The starting design is a 66-residue minibinder whose two helices lie against a bacterial winged helix-turn-helix transcriptional regulator.

The target: MGKERIGRTLHALNTTIHRFVEIYSHKRENDLLTGANTWVILFIAEQKDTPVYLRDIERHFGVTRSTASKVVDLLVRKGFVQRHVGKTDSRLRRLTLTKQSEDLLETICADHEMLEQILVKGFTAKEIAALLSYLDRMQENIDAAERERQKALKEETV

The starting binder: MSSIDLYRKQRDVRRAAKRAERRLERGGDIDPEEREEIKEQLRSLRRQQRELHGLFAEAVEAELEQ

The binder's Y7, F56 and V60 gather around the target's W39, while its R19, R23 and several glutamates face charged residues on a helix near the target's C-terminus. All structures and binding changes here are a model's predictions, and none has been observed. Each mutant is built on the incumbent, the best design so far. Edited residues are always the binder's, and the partners they touch are the target's.

The first mutant carries S3V, I4M, R8Y and Q41I. S3 and R8 only graze the target, I4 rests on T34, and Q41 hydrogen-bonds to R147 and the D143 backbone. What these edits do, basically, is boost predicted binding, so this becomes the incumbent. V3 and M4 both reach W39, M4 also meets T38, Y8 brushes L42, and I41 lies on E146 and R147. Added nonpolar contact probably outweighs the salt bridges lost at the binder's R23 and E37, though no edit can be credited alone.

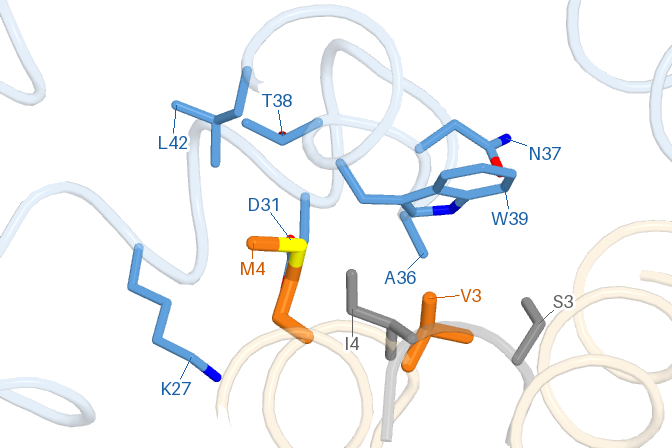
I4M and S3V near the target's T38 and W39, with old side chains gray, new ones orange and target residues blue. Each close-up shows one of several predicted models, with close polar atoms joined by dashes; a bond that most other predictions lack is treated as absent in the text.

Next come E34N, H53T, V60F and E63L. E34 skims R147, H53 holds the H60 backbone and leans on F61 and G62, V60 sits against W39 and T67, and E63 touches A36. Computed for this set: much weaker binding, with no reliable pose. Phenylalanine may be too big for the valine's spot.

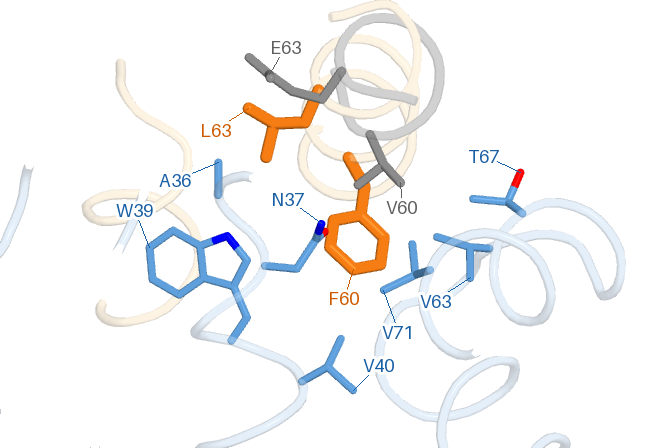
V60F and E63L beside the target's A36, W39 and T67.

Another mutant combines M4Y, E33D, F56E and V60Y. M4, F56 and V60 all contact W39, and E33 pairs with K151. The complex is predicted to bind far less tightly than the incumbent, and the model cannot place it with confidence. Putting a charge and two bulky rings around one tryptophan plausibly disrupts the fit.

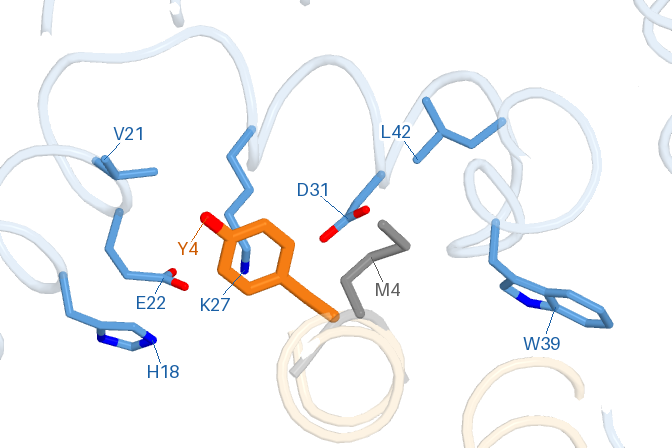
M4Y, laid onto the incumbent's pose, near the target's K27, D31 and W39.

Now take R11K, D31S, E37A and I38G. The binder's R11 and D31 have no lasting partners, E37 lies against K151, and I38 against R147. The predicted effect on binding is positive, and all four edits join the incumbent. K11 forms a salt bridge with E46, and A37 nestles against Q150 and K151, while S31 and G38 make no steady contact. The new charge pair may help, as may smaller side chains facing the target's C-terminal helix.

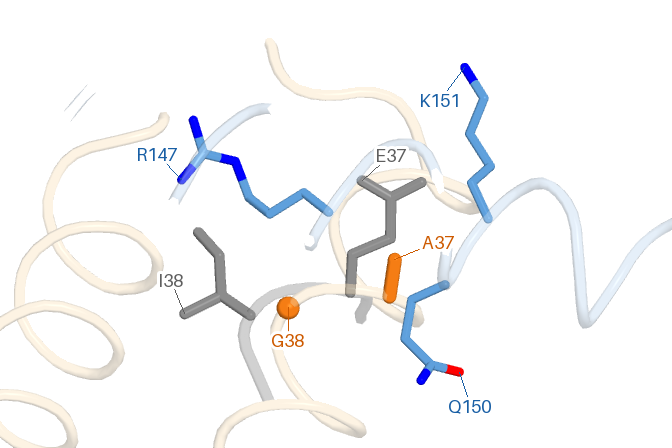
E37A and I38G opposite the target's R147, Q150 and K151.

M4S, Q10V, R19Q and I41S follow. M4 covers T38 and W39, Q10 grazes F61, R19 pairs with D143, and I41 spans E146, R147 and Q150. This is likely a major setback for predicted binding. S4, Q19 and S41 scarcely reach the target, and V10 has no stable partner. Packing and a salt bridge seem to have gone with nothing in return.

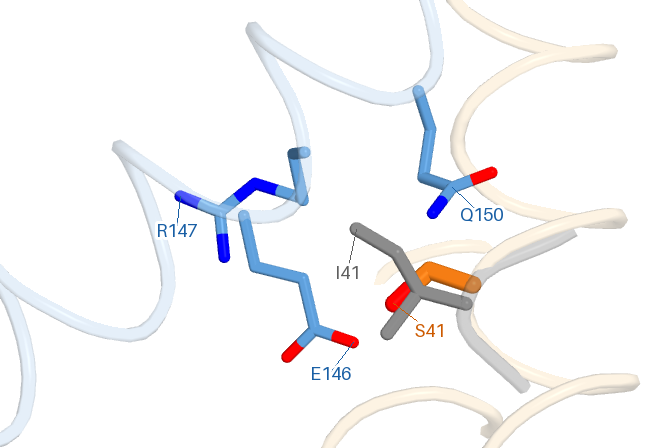
I41S facing the target's E146, R147 and Q150.

Consider R14F, E34K, V60Y and L64R. R14 hydrogen-bonds to H60, E34 sits near the like-charged E148, V60 contacts W39 and T67, and L64 rests on K70 and V71. On the computed result, I'd call this a heavy loser for binding. No dependable pose emerges. A ring at 60 is again suspect, and arginine at 64 could repel the target's K70.

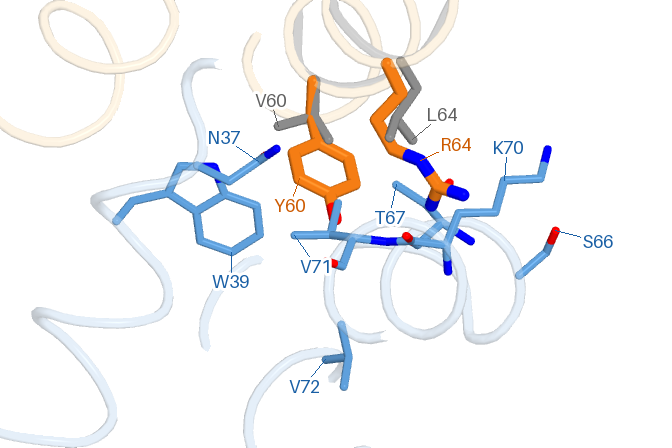
V60Y and L64R, laid onto the incumbent's pose, by the target's W39, T67, K70 and V71.

Then come M4Q, Y7D, I41H and F56M. Y7 lies across W39, L42 and F61 and hydrogen-bonds to E46, while F56 contacts W39, F61 and V63. M4 covers T38 and W39, and I41 sits on the C-terminal helix. What this set does is sharply reduce predicted binding. Q4 gains hydrogen bonds to the target's K27 and D31, and H41 to E146, but D7 and M56 keep only W39, and the binder's K11 loses its salt bridge. The polar gains apparently cannot replace the aromatic packing.

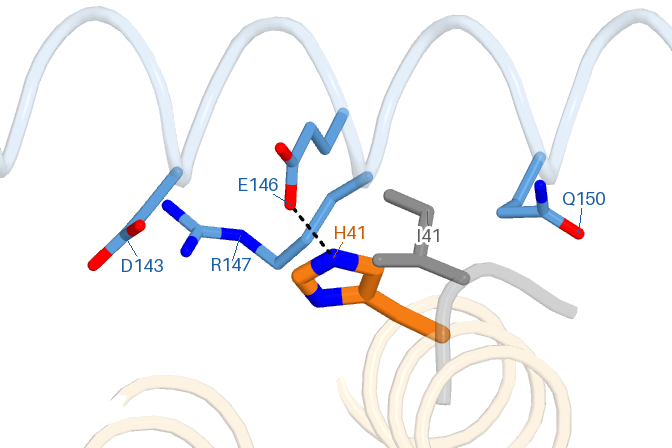
I41H among the target's D143, E146, R147 and Q150.

The next mutant has V3S, R14Q, R15A and F56M. V3 touches W39, R14 grips H60, R15 has no regular partner, and F56 covers W39, F61 and V63. Computed for these edits: weaker binding. S3 hydrogen-bonds to W39 and the A36 backbone, but Q14 nearly loses H60 and M56 gives up V63. Those losses probably outweigh the serine's gains.

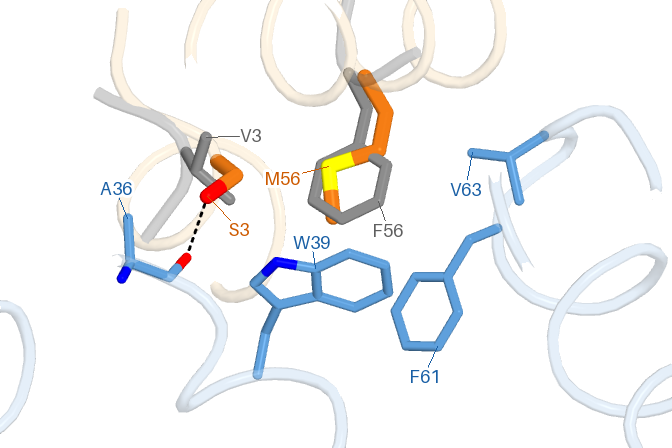
F56M and V3S around the target's A36, W39, F61 and V63.

V3S also appears with K11E, A37E and H53R. In the incumbent, V3 meets W39, K11 pairs with E46, A37 touches Q150 and K151, and H53 binds the H60 backbone. The modelled complex binds less tightly than the incumbent. S3 trades W39 for the A36 backbone, E37 keeps only K151, and R53 bonds to the R59 backbone instead. The clearest suspect is E11, which turns attraction to E46 into repulsion, though the binder's R14 also loosens its hold on H60.

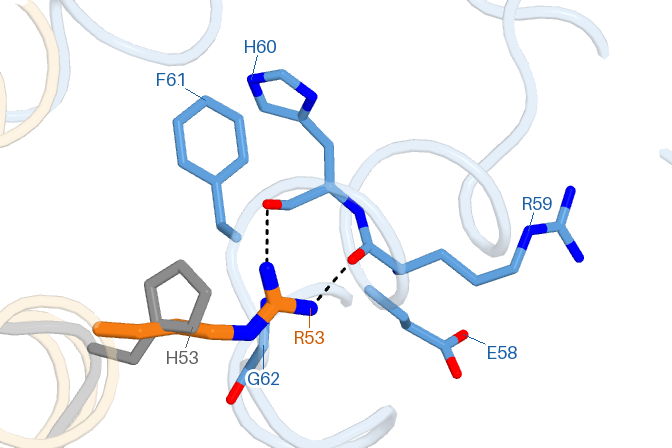
H53R alongside the target's R59, H60, F61 and G62.

Now try Y7D, E34D, A37S and E40T. Y7 bridges W39, L42, F61 and E46, E34 is near E148, A37 touches Q150 and K151, and E40 lies on Q150. The expected effect on binding is negative. D34 and S37 both find polar contacts with K151, but D7 and T40 are left barely in reach of the target. Losing the tyrosine's broad surface likely costs more than those contacts return.

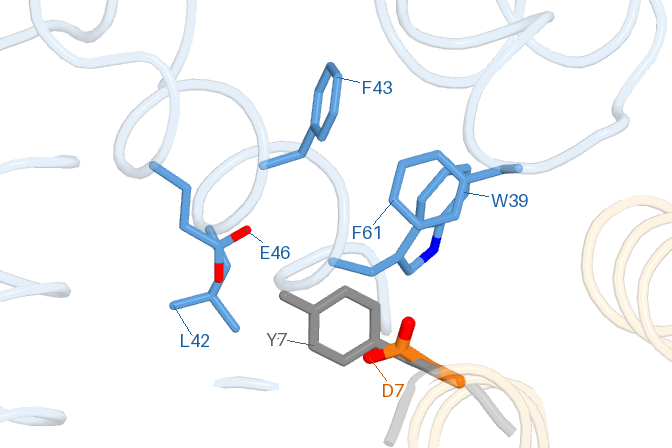
Y7D near the target's W39, L42, E46 and F61.

D5S, R19E, E34D and F56W come together. D5 pairs with K27, R19 with D143, E34 neighbors E148, and F56 fits against W39, F61 and V63. By the prediction, this is likely a severe setback, and no trustworthy pose results. E19 would face an acid, and tryptophan may overfill the phenylalanine's space.

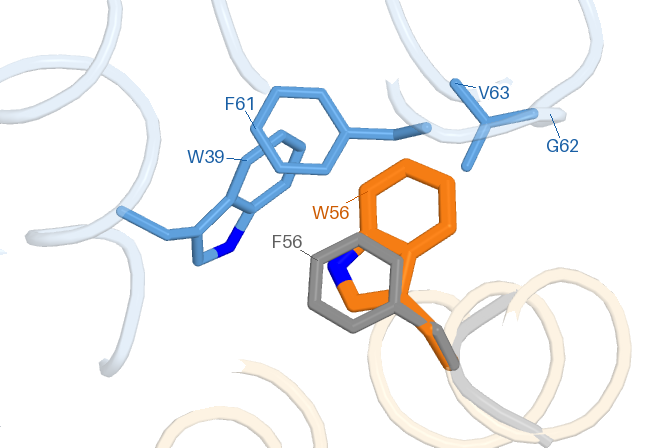
F56W, laid onto the incumbent's pose, against the target's W39, F61 and V63.

Next are Y7I, E34K, H53Q and L64S. Y7 reaches W39, L42, F61 and E46, E34 sits by E148, H53 binds the H60 backbone, and L64 covers K70 and V71. I'd call this a big loser for modelled binding. Q53 preserves the histidine's contacts, and K34 only skims E148. I7 loses L42 and E46, and S64 loses V71, so thinner packing is a plausible cause.

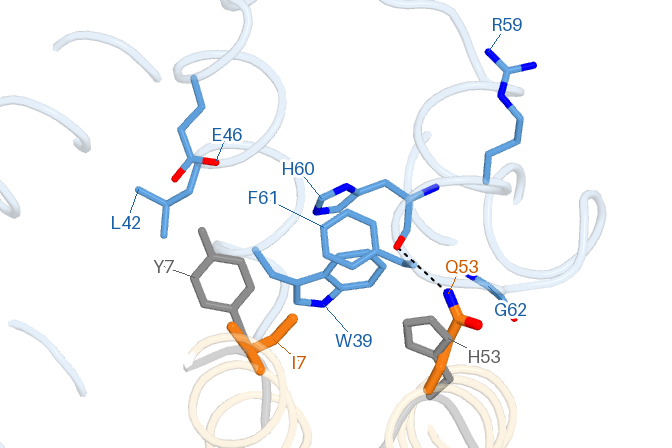
Y7I and H53Q with the target's W39, L42, E46, H60 and F61.

Another set is Y7W, R23L, A57L and E63W. Y7 occupies the patch between W39 and E46, R23 lies against the like-charged R147, A57 grazes G62 and V63, and E63 touches A36. What these edits do, in the model, is greatly reduce binding. The pose is too uncertain to read, but three enlarged side chains may crowd the same region.

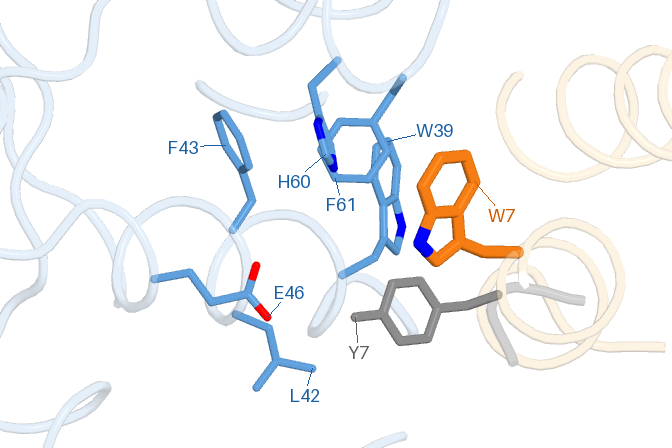
Y7W amid the target's W39, L42, F43, E46 and F61.

Then there are Y7H, Y8M, E61L and L64F. Y7 holds its nonpolar patch and E46, Y8 brushes L42, E61 hydrogen-bonds to T67, and L64 rests on K70 and V71. Computed for this mutant: far weaker binding. F64 additionally reaches L74, but H7 loses L42 and E46, and L61 cannot keep the hydrogen bond. The pose shifts and the binder's M4 leaves T38 and W39, suggesting that the damage spreads beyond the edited sites.

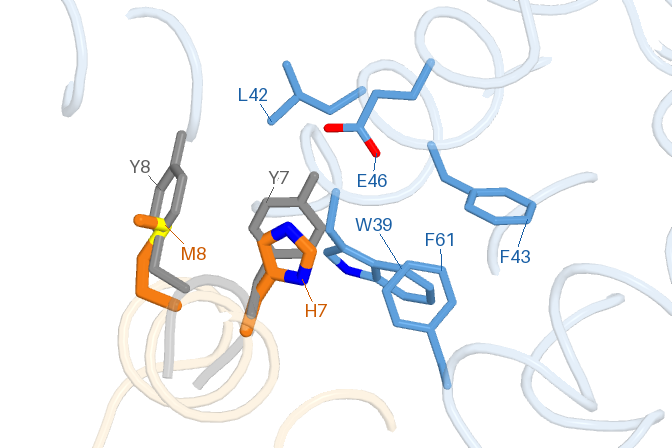
Y7H and Y8M near the target's W39, L42, E46 and F61.

Take M4F, R19N, A57R and E63D. M4 lies on T38 and W39, R19 engages Q139 and D143, A57 skims G62 and V63, and E63 meets A36. The complex is expected to bind much less tightly than the incumbent, and its arrangement is unresolved. Asparagine cannot form the salt bridge, and the larger residues at 4 and 57 may not fit.

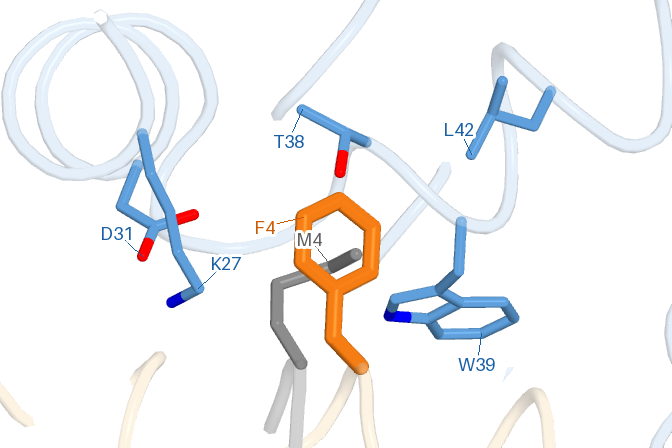
M4F by the target's K27, T38, W39 and L42.

M4L, Q10R, E63A and L64E follow. M4 contacts T38 and W39, Q10 grazes F61, E63 touches A36, and L64 covers K70 and V71. The computed effect on binding is strongly negative, with no convincing pose. Glutamate would be a poor partner for V71, but there are no contacts to show whether it or even the conservative M4L is responsible.

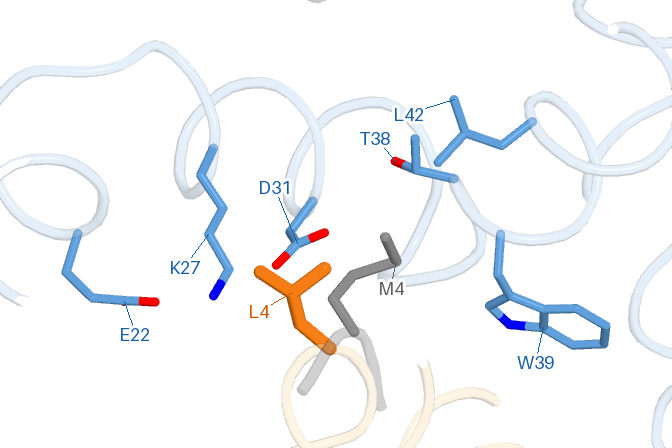
M4L, laid onto the incumbent's pose, near the target's T38, W39 and L42.

Now consider D5E, E40S, A57M and V60T. D5 pairs with K27, E40 lies on Q150, A57 skims G62 and V63, and V60 sits against W39 and T67. This is likely a setback for predicted binding. S40 hydrogen-bonds to Q150 and M57 reaches V63, but E5 loses K27 while staying near the acidic E22, and T60 makes only glancing contact. The binder's Y7 also drops its bond to E46, so several small losses probably add up.

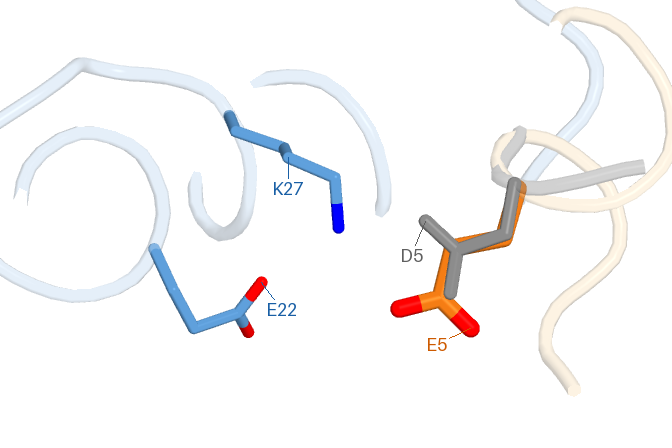
D5E beside the target's E22 and K27.

The best design overall carries S3V, I4M, R8Y, R11K, D31S, E37A, I38G and Q41I. It is predicted to bind far better than the start, with a confidently modelled interface.

Its sequence: MSVMDLYYKQKDVRRAAKRAERRLERGGDISPEEREAGKEILRSLRRQQRELHGLFAEAVEAELEQ

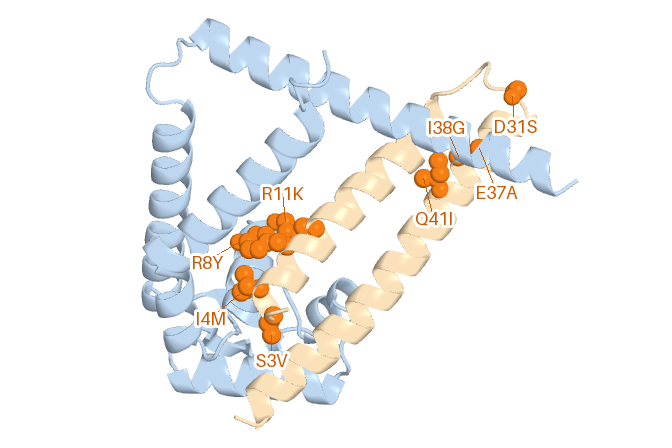
The whole final complex, with the target pale blue, the binder pale orange and side chains that differ from the start as orange spheres.

So what does this target want? Because edits always came in groups, each preference is an inference. The predictions chiefly favor close nonpolar packing around the target's W39, L42, F61 and V63. On the binder, that means valine at 3, methionine at 4, phenylalanine at 56 and a compact valine at 60, with leucine at 64 covering the target's V71. Tyrosine at 7 offers both a broad ring and a hydroxyl for the target's E46, and every mutant replacing it fares worse.

Around that core, the predictions favor the binder's K11 opposite E46, R14 and H53 on H60, D5 by K27 and E61 on T67. Against the target's C-terminal helix, they favor arginine at 19 for D143, isoleucine at 41, and small residues at 37 and 38.

They disfavor rings at 4 and 60, tryptophan at 7 or 56, and acids at 7, 11, 19, 56 or 64. Above all, they discourage giving up nonpolar packing to gain a hydrogen bond.